Client: My target is an Hpt domain-containing protein from an uncultured Desulfovibrio species, possibly just one domain of it.

Target sequence: MGEHFLDVKEALPRVGGNETLYRKLLGTFMEDERETAVQVEGALRNDDRDTAWKLVHNLKGAAANLGAKPLASAAFELEMAIRAGADTAALLGRFSRTLTDTLVAMATYRSA

Starting nanobody: EVQLVESGGGLVQAGGSLRLSCVASGIISSNHVMAWYRQPPGNERDWVATILGGDIDYADSVKGRFTVSRDNAKNTLYLQMNSLEPEDTATYYCWDFRHNIWGQGTLVTVSS

A model of the two together, with the target as the first chain:
Amino acid sequence: MGEHFLDVKEALPRVGGNETLYRKLLGTFMEDERETAVQVEGALRNDDRDTAWKLVHNLKGAAANLGAKPLASAAFELEMAIRAGADTAALLGRFSRTLTDTLVAMATYRSA
Amino acid sequence: EVQLVESGGGLVQAGGSLRLSCVASGIISSNHVMAWYRQPPGNERDWVATILGGDIDYADSVKGRFTVSRDNAKNTLYLQMNSLEPEDTATYYCWDFRHNIWGQGTLVTVSS
């Protein structure tokens, strides 16, 4: 279940197999991004698409680097809809749920 | 948008030293995770070191010889390389974790 949300085997080589550093990077991501879905929702509600896009875009890059592939995919779809001026409601919902599940997977990995 | 420019590479004899700089354009907070990577000729890009807040992690091959520091006032990340060996010959890249942005690299050649 957590393995679906976080592909550690794919990500670890990017830090030379340094598992301690990888765990620190997961912690940084969790701290930086725990509020992001709420912030994106707020920005979209205020018609601030630039802020919403930046938040999602930056999260996408960090998630991809850490091996959080479903989250990176959800972020990619949401950022494309934001840029296109398309409806974002369903994509924001999926993004928020995927972020929650990814953060749980990261927490589980860090404590193991 | 953040852009990274590395400098300070060159030709140096084995046993010598070089100091690389990575200047960031745009605003980079002290919380940003940044790293140095290197790509030896004909090989894959290898992790060298990561700075995360006040913590610095080094690849085993460079520990004790390389030192990372950051000057937030100048938006600059440094890599001090001492006791250089021919195996350190590579293009050195600066990387920003959150934005997934690479510089164009600076070539270091260590002659035997």

Where is the site?

Consultant: It is mostly helical, spanning target residues Arg14 to Glu33 and Asn58 to Leu66. Numbering is sequential along each chain, not by an antibody scheme. All structures and outcomes here are computed predictions, with no binding measurements behind them.

Client: What does N100L do in the nanobody's CDR3?

Consultant: Asn100 hydrogen-bonds to target Asn65. The replacement is predicted to be strongly deleterious. Leucine still touches Asn65 but cannot hydrogen-bond through its side chain, and a purely hydrophobic group may suit this polar neighbor poorly.

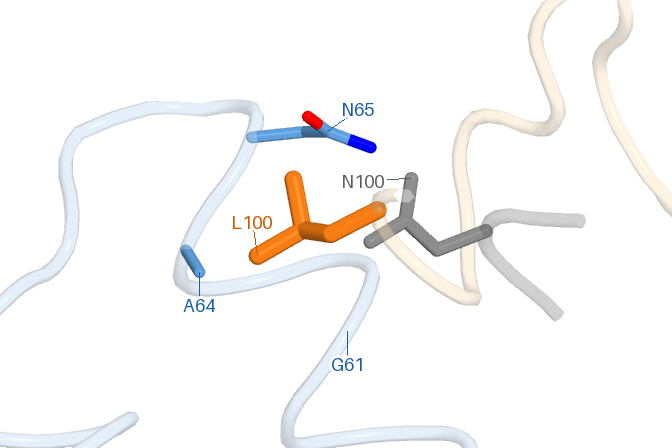
N100L beside target Gly61, Ala64 and Asn65, with the old side chain gray, the new one orange and target residues blue. The close-ups each come from a single predicted structure, whose polar contacts are dashed; the discussion ignores those that don't recur across predictions.

Client: And H32A, in CDR1?

Consultant: The binder's His32 has no consistent target contact. The predicted effect is positive, making this the best design so far. Alanine makes no steady contact either, so the interface does not explain the gain.

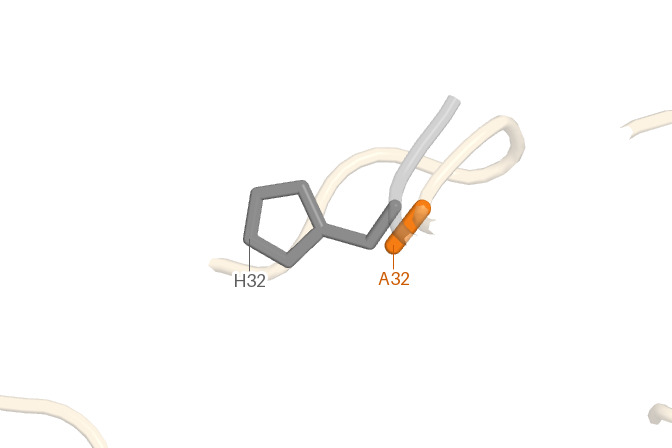
H32A, with no target residue near enough to draw.

Client: What about D57F in CDR2?

Consultant: Asp57 lies against target Leu21 and forms a salt bridge with Lys24. The replacement is predicted to be beneficial and is kept. Phenylalanine covers target Thr20, Leu21 and Lys24, and the binder's Trp47, Phe97 and Arg98 gain packing against Gly16, Thr28 and Asp32, respectively. Broader nonpolar contact probably outweighs the lost salt bridge.

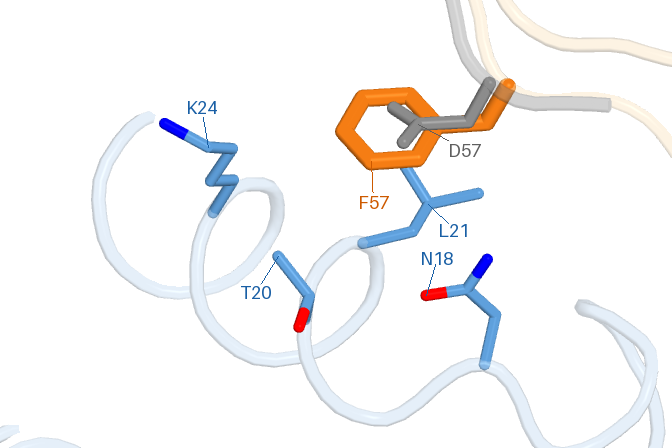
D57F with target Asn18, Thr20, Leu21 and Lys24.

Client: How does N100D compare?

Consultant: Asn100 now touches target Gly61 as well as bonding to Asn65. This mutant is predicted to be neutral and is not adopted. Aspartate, similar in shape, preserves both interactions.

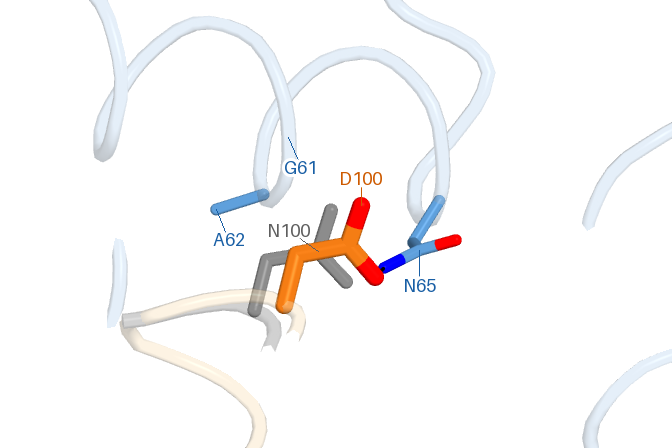
N100D with target Gly61, Ala62 and Asn65.

Client: And I56L?

Consultant: Ile56, in CDR2, has no lasting contact with the target. The predicted effect is negligible, so isoleucine stays. Leucine likewise makes none.

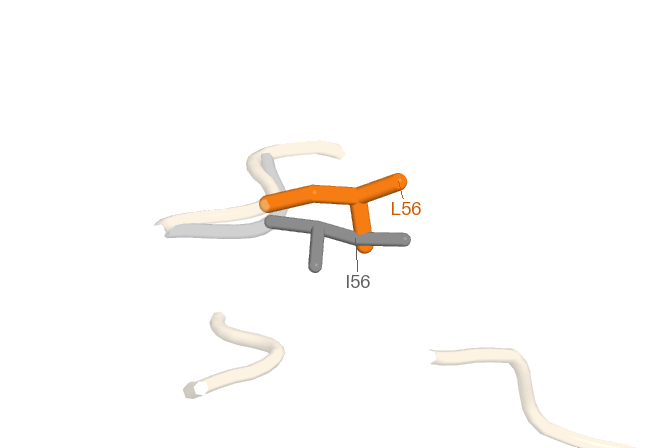
I56L, with no target residue within drawing range.

Client: Suppose we combine F57D+H99K+N100Q?

Consultant: Phe57 covers target Thr20, Leu21 and Lys24, His99 grazes Asn58, and Asn100 meets Gly61 and Asn65. The combination is predicted to be beneficial and becomes the best design so far. Asp57 restores the Lys24 salt bridge, Lys99 has no steady partner, and Gln100 rests on Gly61 and Ala62 without the Asn65 hydrogen bond. The binder's Trp47 loses Gly16. No single replacement can take the credit, but that hydrogen bond appears dispensable.

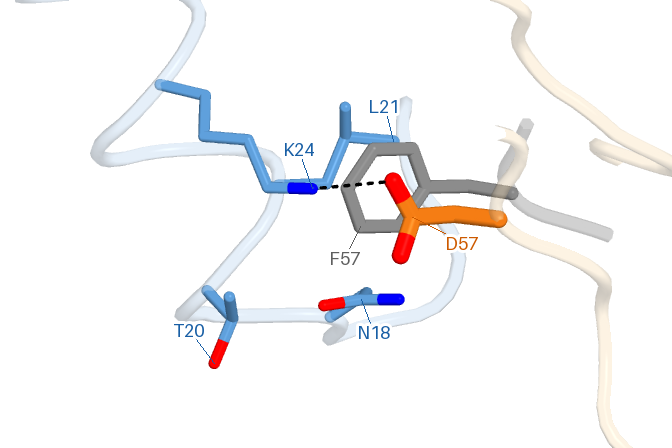
F57D with target Asn18, Thr20, Leu21 and Lys24.

Client: What happens with L52M+D55I in CDR2?

Consultant: Leu52 leans on target Lys24, and Asp55 forms a salt bridge with it. The predicted effect is strongly negative. The mutant cannot be placed reliably, so its contacts are unknown. Removing the lysine's acidic partner may contribute, though methionine could also be responsible.

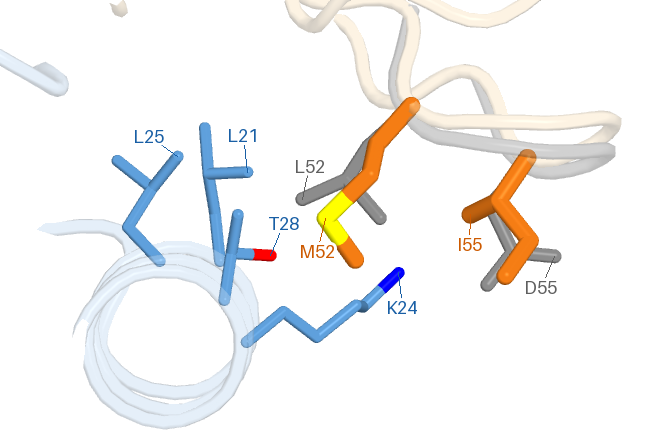
L52M+D55I overlaid on the earlier design's pose, with target Leu21, Lys24, Leu25 and Thr28.

Client: And Q100D?

Consultant: Gln100 sits against target Gly61 and Ala62. This replacement is predicted to be strongly deleterious. Aspartate keeps Gly61, loses Ala62 and bonds to Asn65, while contacts appear elsewhere, including a salt bridge from binder Arg98 to target Glu33. Added contacts evidently need not help. Aspartate was neutral against asparagine, so glutamine's longer, uncharged side chain may be an advantage, although the background has changed too.

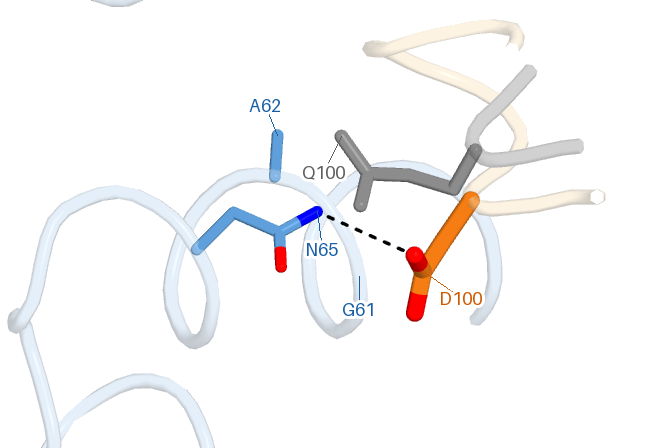
Q100D with target Gly61, Ala62 and Asn65.

Client: What about T50R?

Consultant: Thr50, in CDR2, touches target Leu21. The predicted effect is strongly negative, and no dependable binding arrangement emerges. A long, charged side chain probably fits badly where a small one meets leucine.

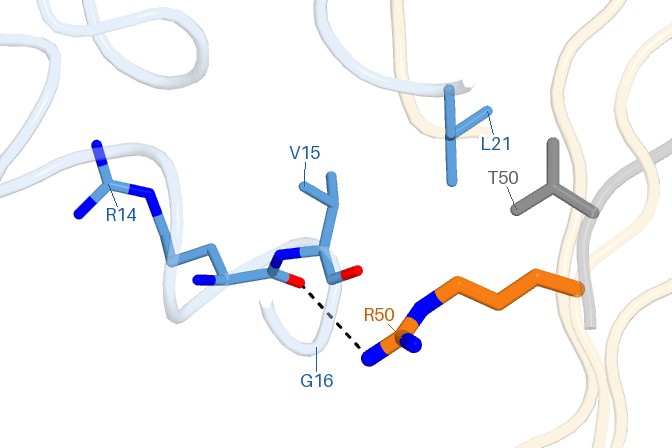
T50R with target Arg14, Val15, Gly16 and Leu21.

Client: How does S29F+D57F fare?

Consultant: Ser29, in CDR1, has no regular target contact, while Asp57 meets target Leu21 and Lys24. The pair is predicted to be beneficial and is carried forward. Phe57 again spans Thr20, Leu21 and Lys24, and binder Trp47 regains Gly16. Phe29 finds no steady partner. The earlier D57F result points to position 57, but a contribution from Phe29 remains possible.

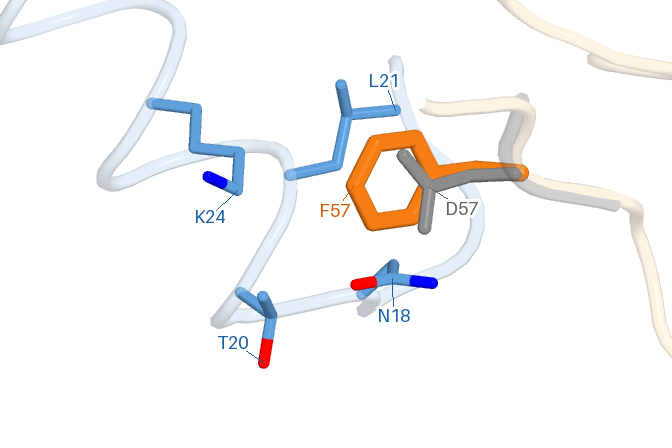
D57F with target Asn18, Thr20, Leu21 and Lys24.

Client: And V33M in CDR1?

Consultant: Val33 only brushes target Leu25 and Thr28. The predicted effect is negative. Methionine reaches Thr28, and binder Phe97 trades Thr28 for Asn65, while Leu52 loses target Leu25 and Trp95 loses Asn65. The longer side chain seems to displace its neighbors.

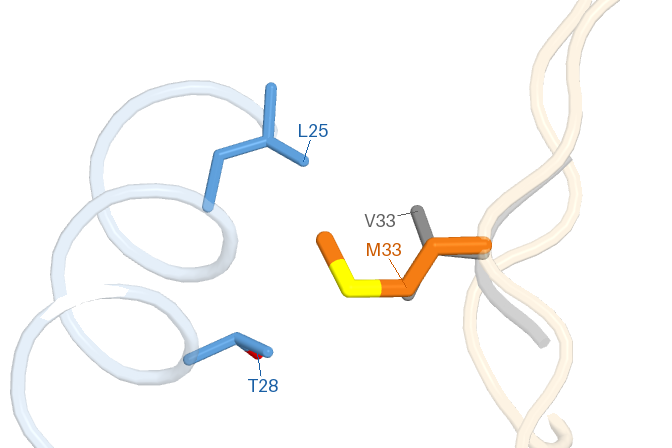
V33M with target Leu25 and Thr28.

Client: What does L52I+R98N do?

Consultant: Leu52 rests on target Lys24 and Leu25, and Arg98, in CDR3, forms a salt bridge with target Asp32. The mutant is predicted to be deleterious. Isoleucine keeps both partners, asparagine offers Asp32 only a hydrogen bond, and binder Gln100 loses its contact with Asn65. The missing charge pair is a plausible cause, but is not isolated.

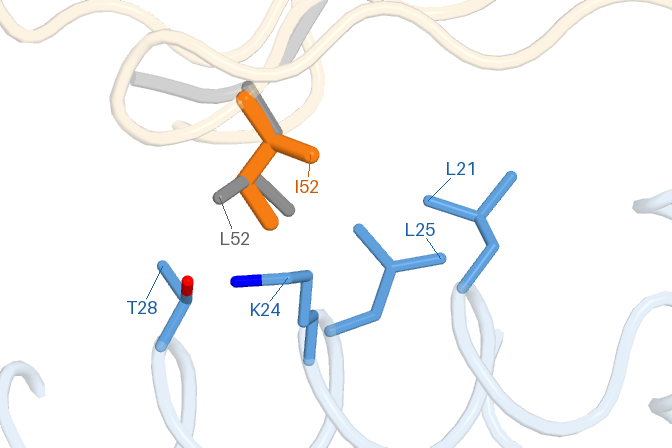
L52I with target Leu21, Lys24, Leu25 and Thr28.

Client: And L52N+Q100A?

Consultant: Leu52 contacts target Lys24 and Leu25, while Gln100 lies along Gly61, Ala62 and Asn65. Here the predicted effect is strongly negative. Asn52 exchanges that packing for a hydrogen bond to Thr28, and Ala100 reaches only Gly61. Reduced surface contact at either position could explain it.

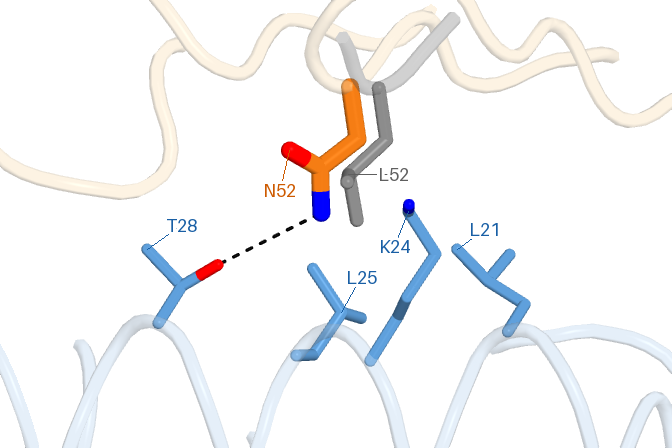
L52N with target Leu21, Lys24, Leu25 and Thr28.

Client: How about F57M?

Consultant: Phe57 lies across target Thr20, Leu21 and Lys24. The replacement is predicted to be neutral, and phenylalanine stays. Methionine retains Leu21 and Lys24 but not Thr20, and binder Trp47 loses Gly16. Nonpolar cover over the retained pair may be enough, even without a ring.

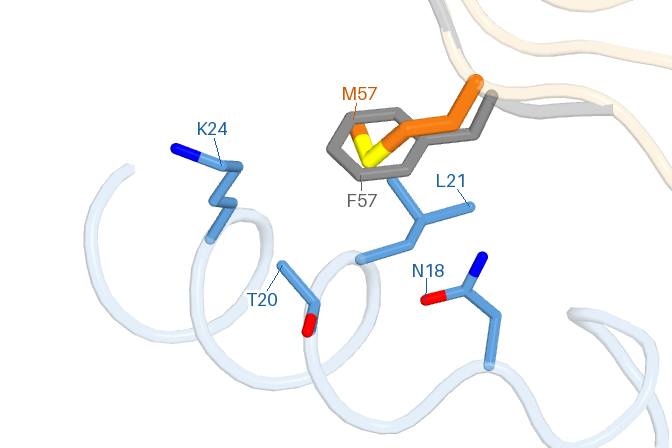
F57M with target Asn18, Thr20, Leu21 and Lys24.

Client: What follows from T50W+W95H?

Consultant: Thr50 meets target Leu21, and Trp95, in CDR3, meets Asn65. Together the replacements are predicted to be strongly deleterious. Trp50 reaches Leu21 and Leu25, but His95 scarcely touches Asn65. The binder's framework Tyr37 loses its hydrogen bond to the target's Arg14 backbone, Trp47 loses Asn18, and Gln100 loses Asn65. Bulk at 50 may shift the interface, though the smaller ring at 95 could matter too.

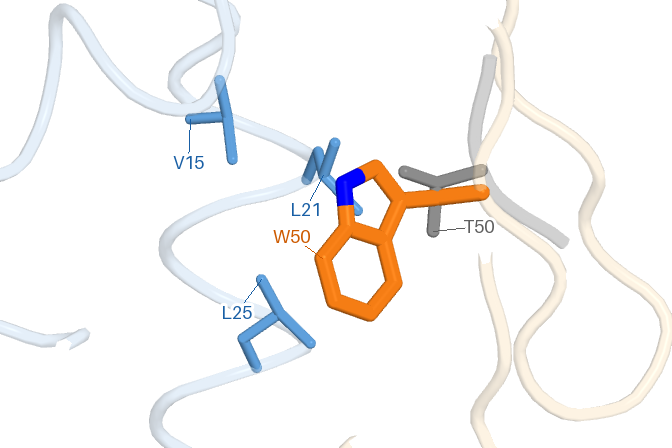
T50W with target Val15, Leu21 and Leu25.

Client: And T50P?

Consultant: Again the starting point is Thr50 against target Leu21. The predicted effect is strongly negative. Proline keeps that contact, yet the Tyr37 bond to target Arg14 disappears, Trp47 loses Asn18, and Phe57 loses Thr20. Proline lacks a backbone NH and may distort the strand, so small size alone seems insufficient.

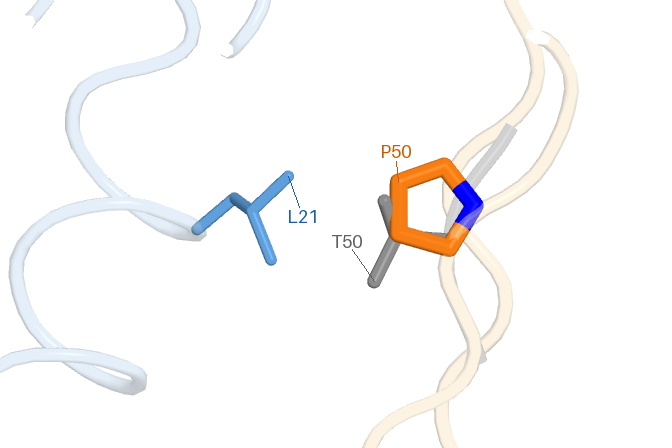
T50P with target Leu21.

Client: What about F57L+W95Y+Q100I?

Consultant: Phe57 covers target Thr20, Leu21 and Lys24, Trp95 touches Asn65, and Gln100 spans Gly61, Ala62 and Asn65. This mutant is predicted to be strongly deleterious. Leu57 keeps the same partners, Tyr95 hydrogen-bonds to Asn65, and Ile100 retains only Gly61 and Ala62. Binder Arg98 gains a backbone hydrogen bond to target Asn58, but Phe97 loses Thr28 and Leu66. Disturbed CDR3 packing is a reasonable guess, without one replacement being singled out.

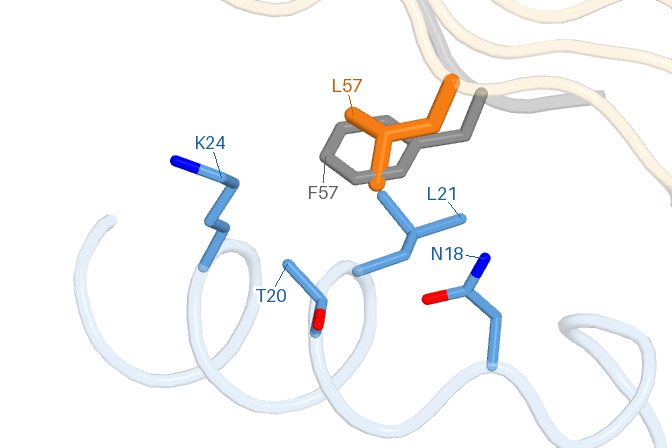
F57L with target Asn18, Thr20, Leu21 and Lys24.

Client: Which design comes out best overall?

Consultant: The one carrying S29F+H32A+D57F+H99K+N100Q. It is predicted to be far better than the start, with a confidently modelled interface.

Final sequence: EVQLVESGGGLVQAGGSLRLSCVASGIIFSNAVMAWYRQPPGNERDWVATILGGDIFYADSVKGRFTVSRDNAKNTLYLQMNSLEPEDTATYYCWDFRKQIWGQGTLVTVSS

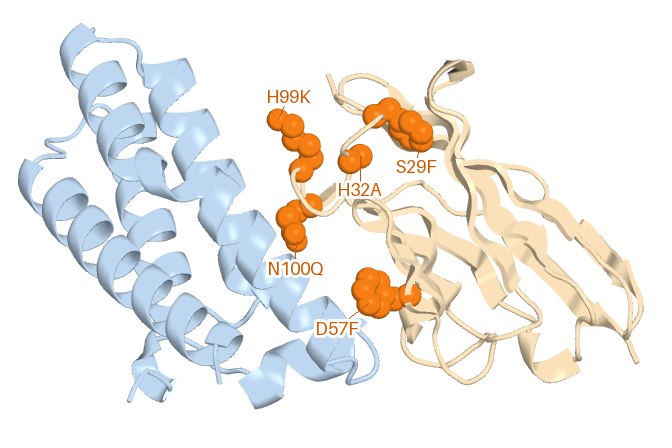
The whole final complex, with the target pale blue, the binder pale orange and side chains that differ from the start as orange spheres.

Client: So what does this target want from a binder?

Consultant: The predictions favor nonpolar cover over target Leu21, Leu25 and their neighbors, supplied by binder Trp47, Leu52, Phe97 and phenylalanine or methionine at 57, with a compact threonine at 50. Around that, the favored design pairs Asp55 with target Lys24, Arg98 with target Asp32, and Tyr37 with the target's Arg14 backbone. Trp95 meets target Asn65, and the long, neutral, polar Gln100 lies along Gly61, Ala62 and Asn65. Positions 52, 55, 95 and 98 changed only in combinations, so their individual needs are less certain, and Tyr37, Trp47 and Phe97 were never varied.

The predictions disfavor bulky residues or proline at 50, methionine at 33, and leucine or aspartate in preference to glutamine at 100. They also caution against giving up existing packing for a new hydrogen bond.